Engineer: The target is an ABC transporter ATP-binding protein from Thermoprotei.

Target sequence: MSHSEHAYVLPPVVQPDHVLGFLEVINNLTGTVDPMYLGDILGEKIDLLPHVIDVASHLGLIEVLENGNVRLTQLGKEIVDGDVQRVKERMRKIIDKIEPFRTIIKVLRRKKRIIVEEFMEIAERFYPYNTTEAVKTILEWGAFAELFRMSPDDEYVFIT

Starting minibinder: SSDEEFEYYREKYEKELGELIEQIEKILEKMKEEGNPGYDDAKEEFEDYKEKADDALKKGDLILFIIIVYFVLGFLKTLQFNMAQKQ

Computed backbone of the complex, before any changes:
């Protein structure tokens, strides 16, 4: 049982393009997809597909049917069909509720920016064995959801 | 015939992939020019998608190829999303 048992923690192997690509596949291949076709695309080294399904489901973008197939929710369809501004608004509200984004945003709302060392310390609390790889994914999601970004000189993370 | 259907979908999705690649290349070029810190990782991921698409075509696995094209579309949208935040 983790300290954040009521908040979902993002699997750091799942990047935003994995989720968006997954939604596009479902939307364009009859709206219902057998997950076995997707494994080769998302990579082999880790069981990535279950993590992509898990993330998409927790974000309310898909539902998993009794036979194991997946289908877009109304929100999932709005994300795949929506313009950039609408998608950003929706993803911002969804992503800021899960870890580590919830914790990072709480700090950034007070400080507006934090040095990279503090950002790394926050990430390490959630991902102690793969912190460096996880940070790349966290920053991708932060930029995607318009929550925070790394400065161009890689010195601090700031609220957007 | 089924051979004609196969060639139709192959040509269609090859053309769509080409258009996606052009758009992605333009965004990556802009990211590089602007010193975007995500450029190296985005470039690497883009090359991986292109390799996977090429491999699927070489195997004649059209369904896999089409699935990869949609993941490339998702990748393009992610990049467009990031660029839209800059003004």
């Amino acid at each position: 049982m983790s300290h954040s048992e009521h908040a979902y923690v993002l699997p750091p192997v799942v990047q935003p393009d994995h989720v968006l690509g997954f939604l596009e596949v479902i939307n364009n291949l009859t709206g219902t997809v057998d997950p076995m076709y997707l494994g080769d695309i998302l990579g082999e080294k880790i069981d990535l597909l279950p993590h992509v399904i898990d993330v998409a489901s927790h974000l309310g973008l898909i539902e998993v049917l009794e036979n194991g197939n997946v289908r877009l929710t109304q929100l999932g369809k709005e994300i795949v069909d929506g313009d950039v501004q609408r998608v950003k608004e929706r993803m911002r509200k969804i992503i800021d509720k899960i870890e580590p984004f919830r914790t990072i945003i709480k700090v950034l709302r007070r400080k507006k920016r934090i040095i990279v060392e503090e950002f790394m310390e926050i990430a390490e609390r959630f991902y102690p064995y793969n912190t460096t790889e996880a940070v790349k994914t966290i920053l991708e999601w932060g930029a995607f959801a318009e929550l925070f970004r790394m400065s161009p000189d890689d010195e601090y993370v700031f609220i957007t | 015939s089924s051979d004609e259907e196969f060639e139709y979908y192959r040509e269609k999705y090859e053309k769509e992939l080409g258009e996606l690649i052009e758009q992605i290349e333009k965004i990556l070029e802009k990211m590089k020019e602007e010193g975007n810190p995500g450029y190296d990782d985005a470039k690497e991921e883009f090359e991986d998608y292109k390799e996977k698409a090429d491999d699927a075509l070489k195997k004649g696995d059209l369904i896999l190829f089409i699935i990869i094209v949609y993941f490339v579309l998702g990748f393009l949208k992610t990049l467009q999303f990031n660029m839209a935040q800059k003004q």

Analyst: All structures and binding changes here are computed predictions rather than measurements.

Engineer: Would you expect binder replacements K52M, Y70F and L73M to destabilise the complex?

Analyst: Yes, probably severely. On the third helix, F70 and M73 keep their predecessors' packing around target E24, and F70 adds target L29. M52, on the second helix, reaches target K45. These contacts don't explain the drop, and the starting design remains the reference.

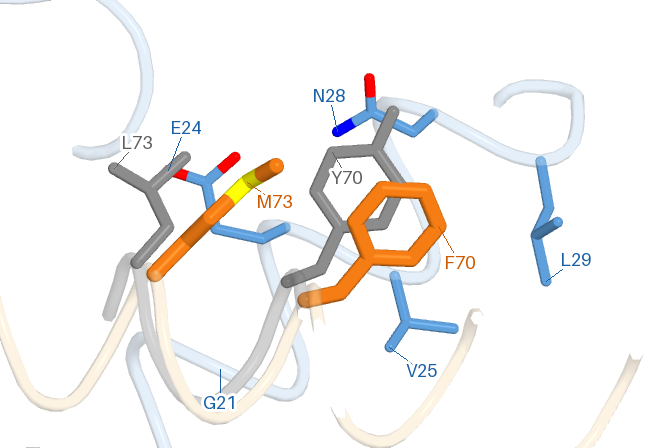
Y70F and L73M near target E24, V25, N28 and L29, with old side chains gray, new ones orange and target residues blue. In every panel, a dashed line is a polar contact in that particular model; a bond that most other predictions lack is treated as absent in the text.

Engineer: Before I order L73V with K77H, do they hurt binding?

Analyst: Yes, predicted binding suffers badly. V73 still meets target E24, but histidine loses K77's salt bridge to E24 and its hydrogen bond to the target's V80 backbone. It may lack the reach and charge for those bonds.

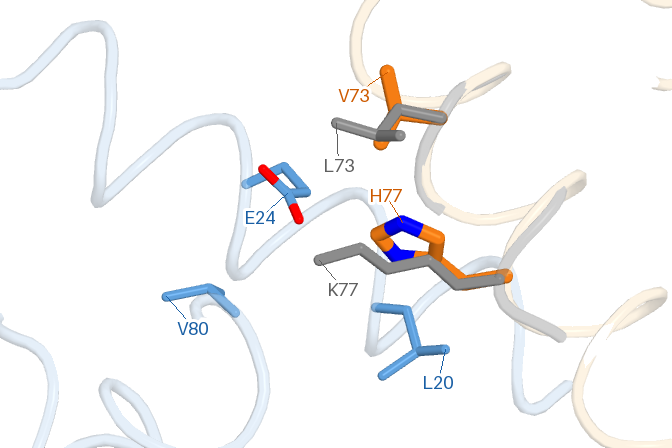
K77H and L73V beside target L20, E24 and V80.

Engineer: How would I67R change engagement with the target?

Analyst: Predicted engagement weakens sharply. Isoleucine on the third helix rests against target L29, L38 and I41, whereas the arginine candidate has no reliable placement. That hydrophobic patch probably accommodates a long, charged side chain poorly.

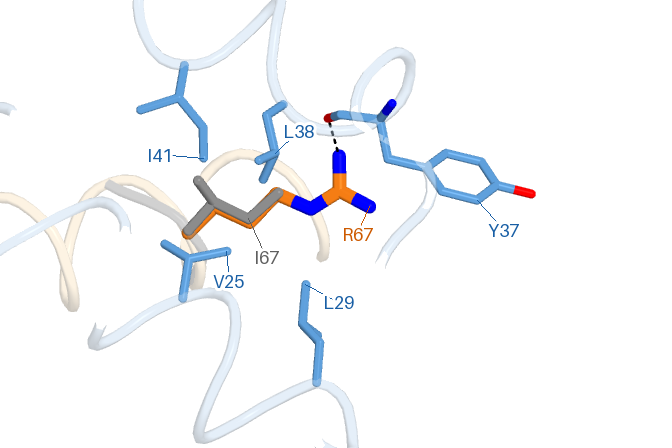
I67R among target V25, L29, L38 and I41.

Engineer: Is binding worse or better with Q85E?

Analyst: Neither; the prediction is about the same. This loop glutamine only grazes target K88 and E146, and glutamate finds no lasting partner, so little seems at stake. The reference stays.

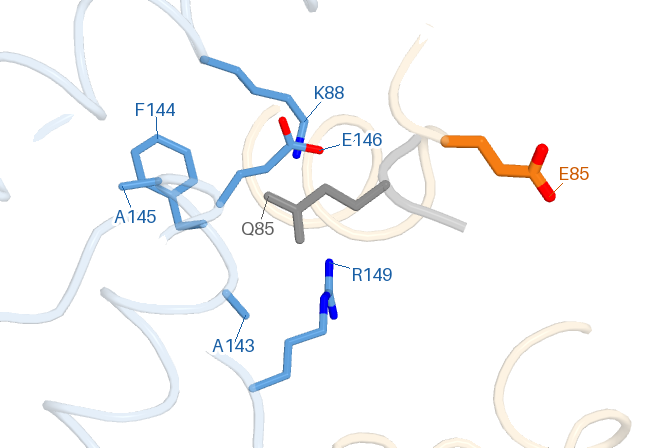
Q85E near target K88, E146 and R149.

Engineer: Would T78V with Q85N destabilise the complex?

Analyst: No, it is likely stabilised, and this candidate becomes the reference. Valine swaps threonine's hydroxyl for a methyl, turning glancing contact into packing against target P16, D17 and F144. N85 hydrogen-bonds to target K88 and leans on E146. Either could contribute.

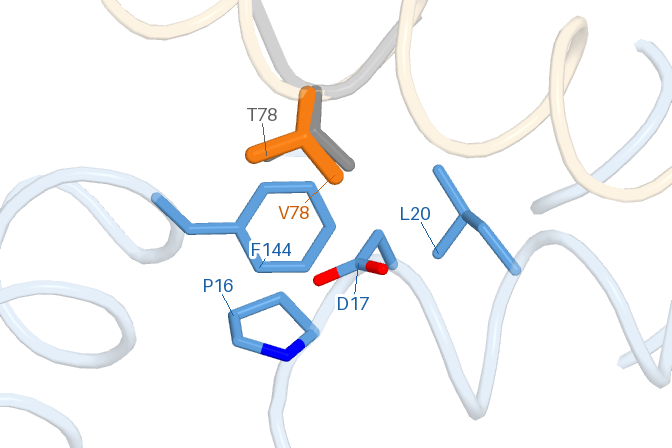
T78V against target P16, D17, L20 and F144.

Engineer: Do G74L and F81M hurt binding?

Analyst: Yes, the predicted loss is large, and the binder's position becomes uncertain. G74 lies beside target D17, L20 and G21, where leucine may not fit. F81 had packed against target V84, V87, K88 and F144, so its replacement could also matter.

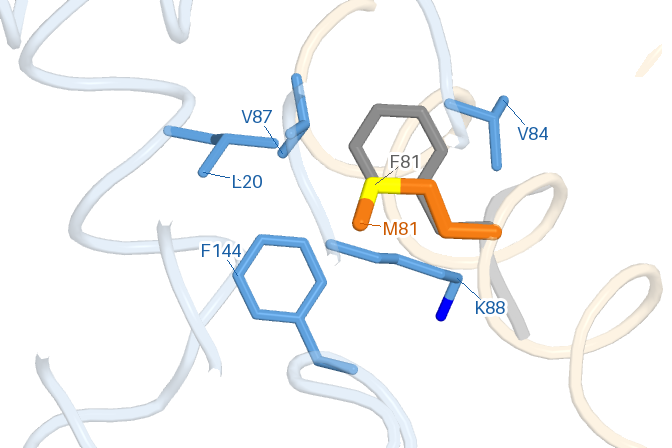
F81M, overlaid on the earlier design's pose, near target V84, V87, K88 and F144.

Engineer: How would L64K, Y70L, F81V and A84D change engagement?

Analyst: They strengthen it in the prediction, giving a new reference. D84, in the terminal loop, gains a salt bridge to target K88. V81 retains phenylalanine's packing partners, K64 still meets target I41, and L70 lies along target E24, V25 and N28. The added charge pair may help, though binder K77 loses its bridge to E24, and no replacement is isolated.

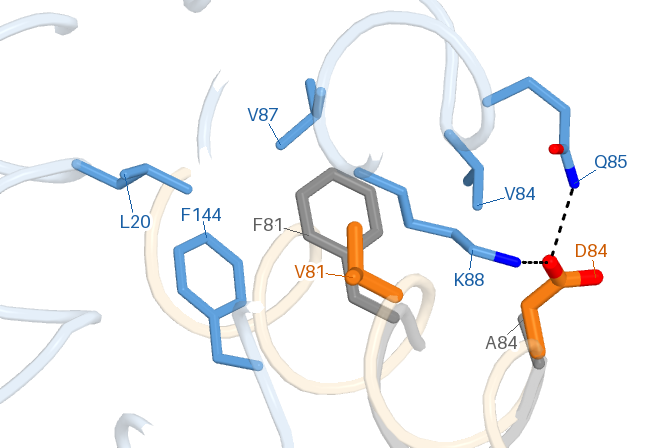
F81V and A84D beside target V84, V87, K88 and F144.

Engineer: Is binding worse or better with the reversal V81F?

Analyst: Worse, by prediction. The ring keeps target V84, V87 and F144 but loses K88, while binder K77 trades a hydrogen bond to the target's I79 backbone for the E24 bridge. Compact valine seems to fit this reference better, and it stays.

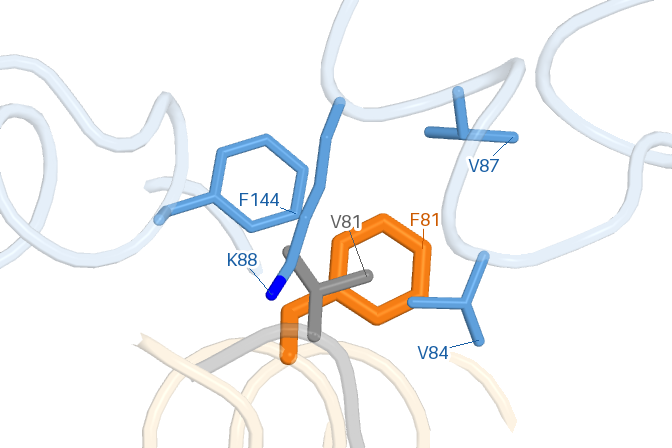
V81F among target V84, V87, K88 and F144.

Engineer: Would you expect E45L, Y49D and V78A to destabilise the complex?

Analyst: Yes, likely by a wide margin. On the second helix, L45 removes an acid near target D17 and E140, but D49 forfeits tyrosine's hydrogen bond to D17. The smaller A78 loses target P16 and L20. Those losses plausibly outweigh any relief of repulsion.

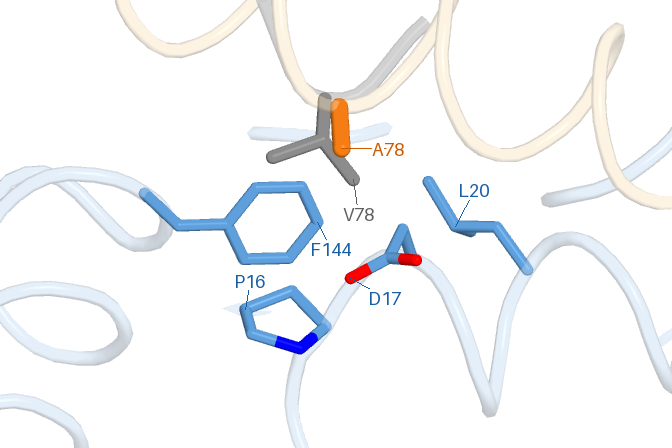
V78A near target P16, D17, L20 and F144.

Engineer: Before E45K goes on the order sheet, does it hurt binding?

Analyst: No, it is predicted to help, and it joins the reference. Glutamate faced the like charges of target D17 and E140. Lysine forms salt bridges with both and hydrogen-bonds to target Q15, apparently turning repulsion into attraction.

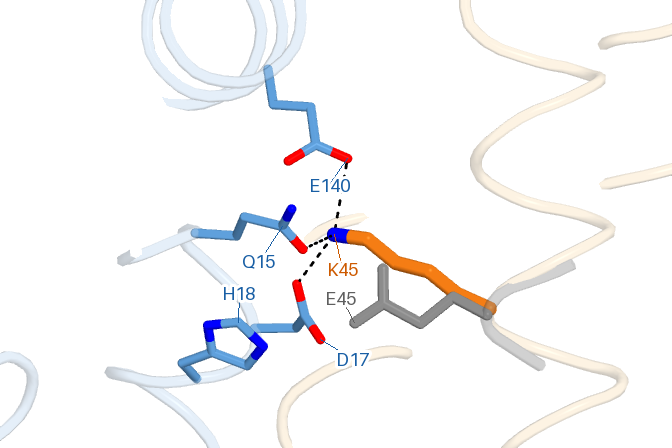
E45K beside target Q15, D17 and E140.

Engineer: How would G35S, F71I, Q80E and K86E change engagement?

Analyst: Modelled engagement weakens. F71 spreads from the third helix across target H18, G21, V25, L38, I41 and L42; isoleucine keeps only G21, I41 and L42. E86 loses lysine's contact with target E146, while positions 35 and 80 hardly engage either way. Reduced hydrophobic coverage is a plausible cause.

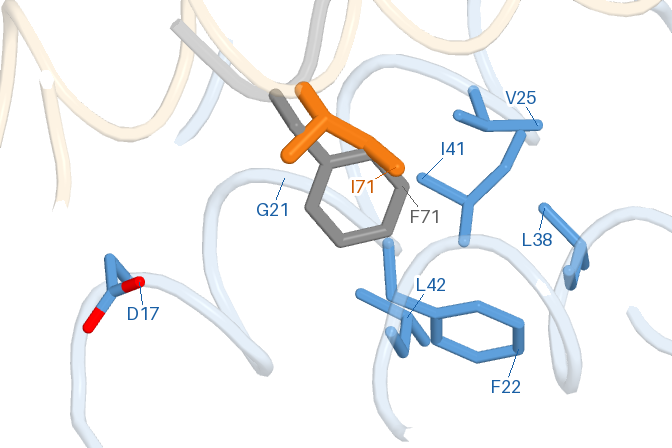
F71I among target G21, V25, L38, I41 and L42.

Engineer: Is binding worse or better with G74S?

Analyst: The prediction is worse. Serine gains hydrogen bonds to the target backbone at L20 and G21, yet binder L73 loses target E24, V78 loses L20, and K77 loses the I79 backbone. Even a small side chain here seems to disturb the neighbours' fit.

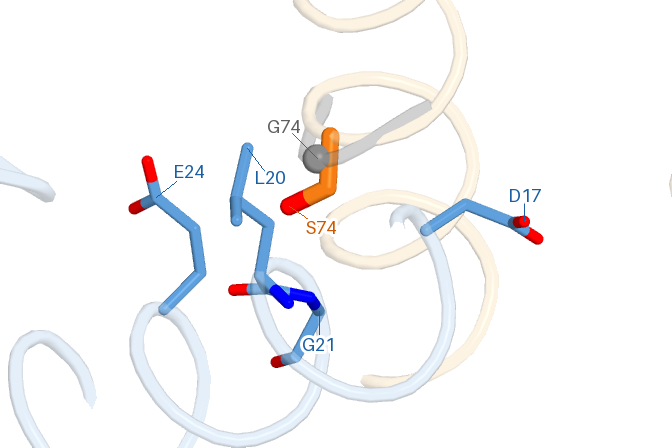
G74S beside target L20, G21 and E24.

Engineer: Would I67L, L70S and K86S destabilise the complex?

Analyst: Yes, they likely would. L67 extends its packing to target V25 and V33, but the short, polar S70 gives up target N28 and L29, and S86 loses target E146. Those losses may outweigh the added packing.

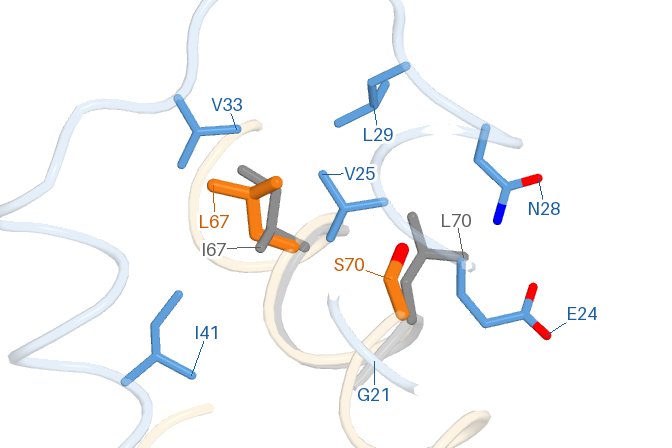
I67L and L70S near target V25, N28, L29 and V33.

Engineer: Do P37D, I63M and F71T hurt binding?

Analyst: Yes, binding is expected to suffer. T71 retains only target G21 from the ring's broad footprint. D37 loosens the binder loop's hold on target M150 and P152, and M63 leaves target Y37. All shed nonpolar contact, so the cause may be shared.

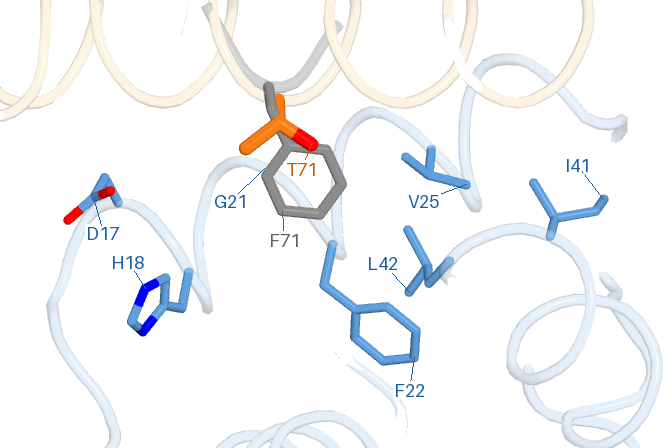
F71T near target G21, V25, I41 and L42.

Engineer: How would P37K with F71M change engagement?

Analyst: Predicted engagement is essentially unchanged, so the reference holds. M71 keeps target G21, V25 and L42 but loses H18, L38 and I41. K37 exchanges proline's packing for a salt bridge to target D154. Methionine may be an adequate substitute, or the bridge may offset its cost.

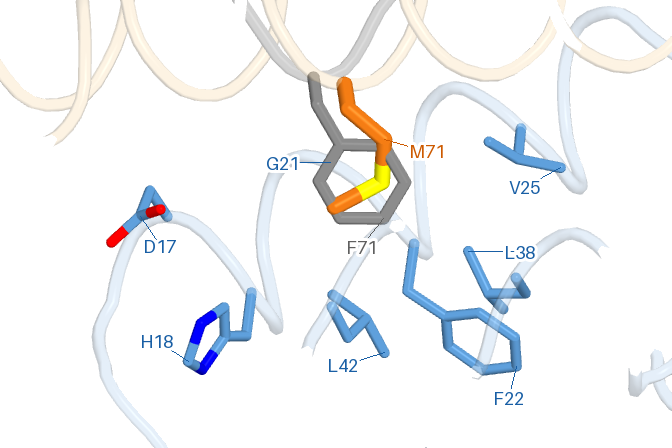
F71M among target H18, G21, V25, L38 and L42.

Engineer: Is binding worse or better with D3E, D61V and I68A?

Analyst: Better, as modelled, and this becomes the reference. Loop residue V61 packs against target Y37, where aspartate made a hydrogen bond. A68 still touches target I41, and position 3 stays clear of the target. Binder K52, I66 and I67 gain target I41, L29 and V33 respectively, suggesting closer seating, though the credit can't be divided.

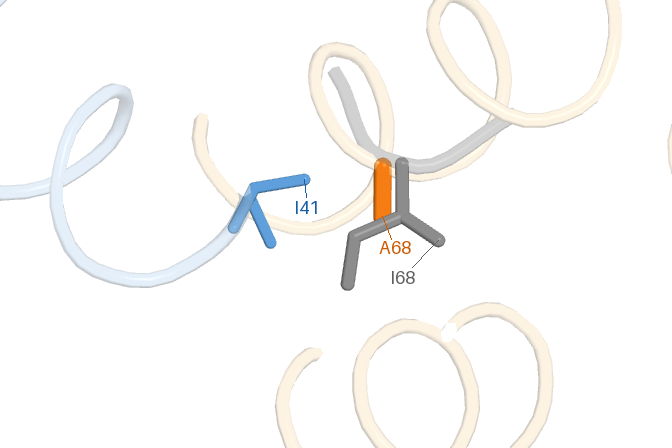
I68A beside target I41.

Engineer: Would you expect I67M with K77E to destabilise the complex?

Analyst: Yes, likely severely, with no dependable binding arrangement. I67 had packed against target V33 and I41, while K77 bonded to target E24 and the V80 backbone. Glutamate would probably repel E24, but methionine may share the blame.

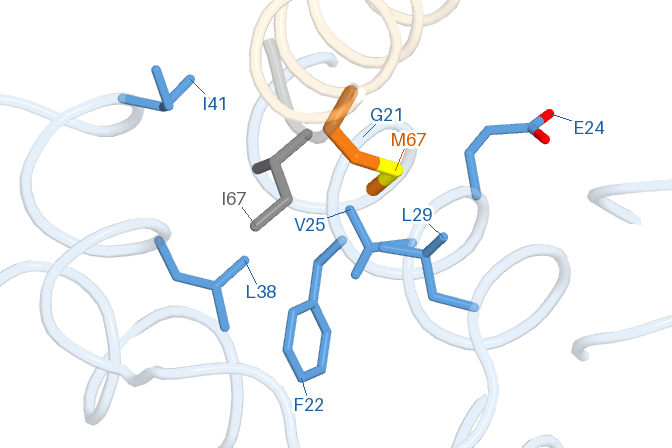
I67M, overlaid on the earlier design's pose, near target V25, L29, L38 and I41.

Engineer: Which design is best overall?

Analyst: The reference carrying D3E, E45K, D61V, L64K, I68A, Y70L, T78V, F81V, A84D and Q85N. Its predicted binding is far better than the start's, with a confidently modelled interface.

Final sequence: SSEEEFEYYREKYEKELGELIEQIEKILEKMKEEGNPGYDDAKEKFEDYKEKADDALKKGVLIKFIIAVLFVLGFLKVLQVNMDNKQ

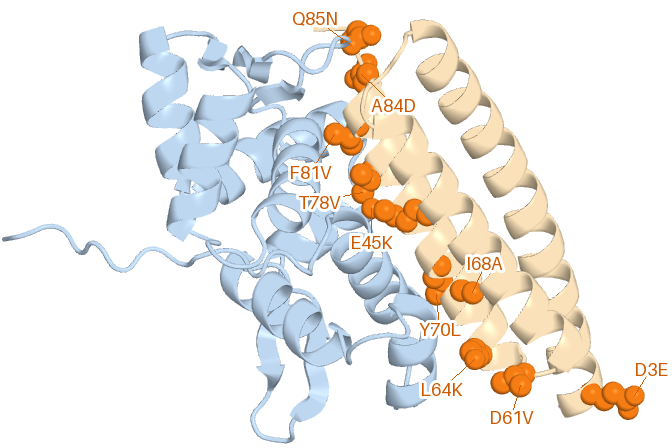
The whole final complex, target pale blue and binder pale orange, with side chains that differ from the start as orange spheres.

Engineer: What does this target want from a binder?

Analyst: The predictions favor a largely hydrophobic third helix. Binder I67, L70 and F71 cover the target patch around V25, L29 and I41, V78 meets target P16, L20 and F144, and compact V81 sits by target V84 and V87. Glycine at 74 appears to let the helices sit close.

Around that core, they favor complementary charges: binder K45 against target D17 and E140, K77 near target E24, and D84 against target K88, with binder Y49 hydrogen-bonding to D17. Single replacements support K45, I67, G74 and V81; the other preferences are inferred from grouped changes.

They argue against arginine at 67, added bulk at 74, an acid at 45 and probably at 77, and small polar residues at 70 or 71. An extra hydrogen bond seems a poor trade when it costs the surrounding packing.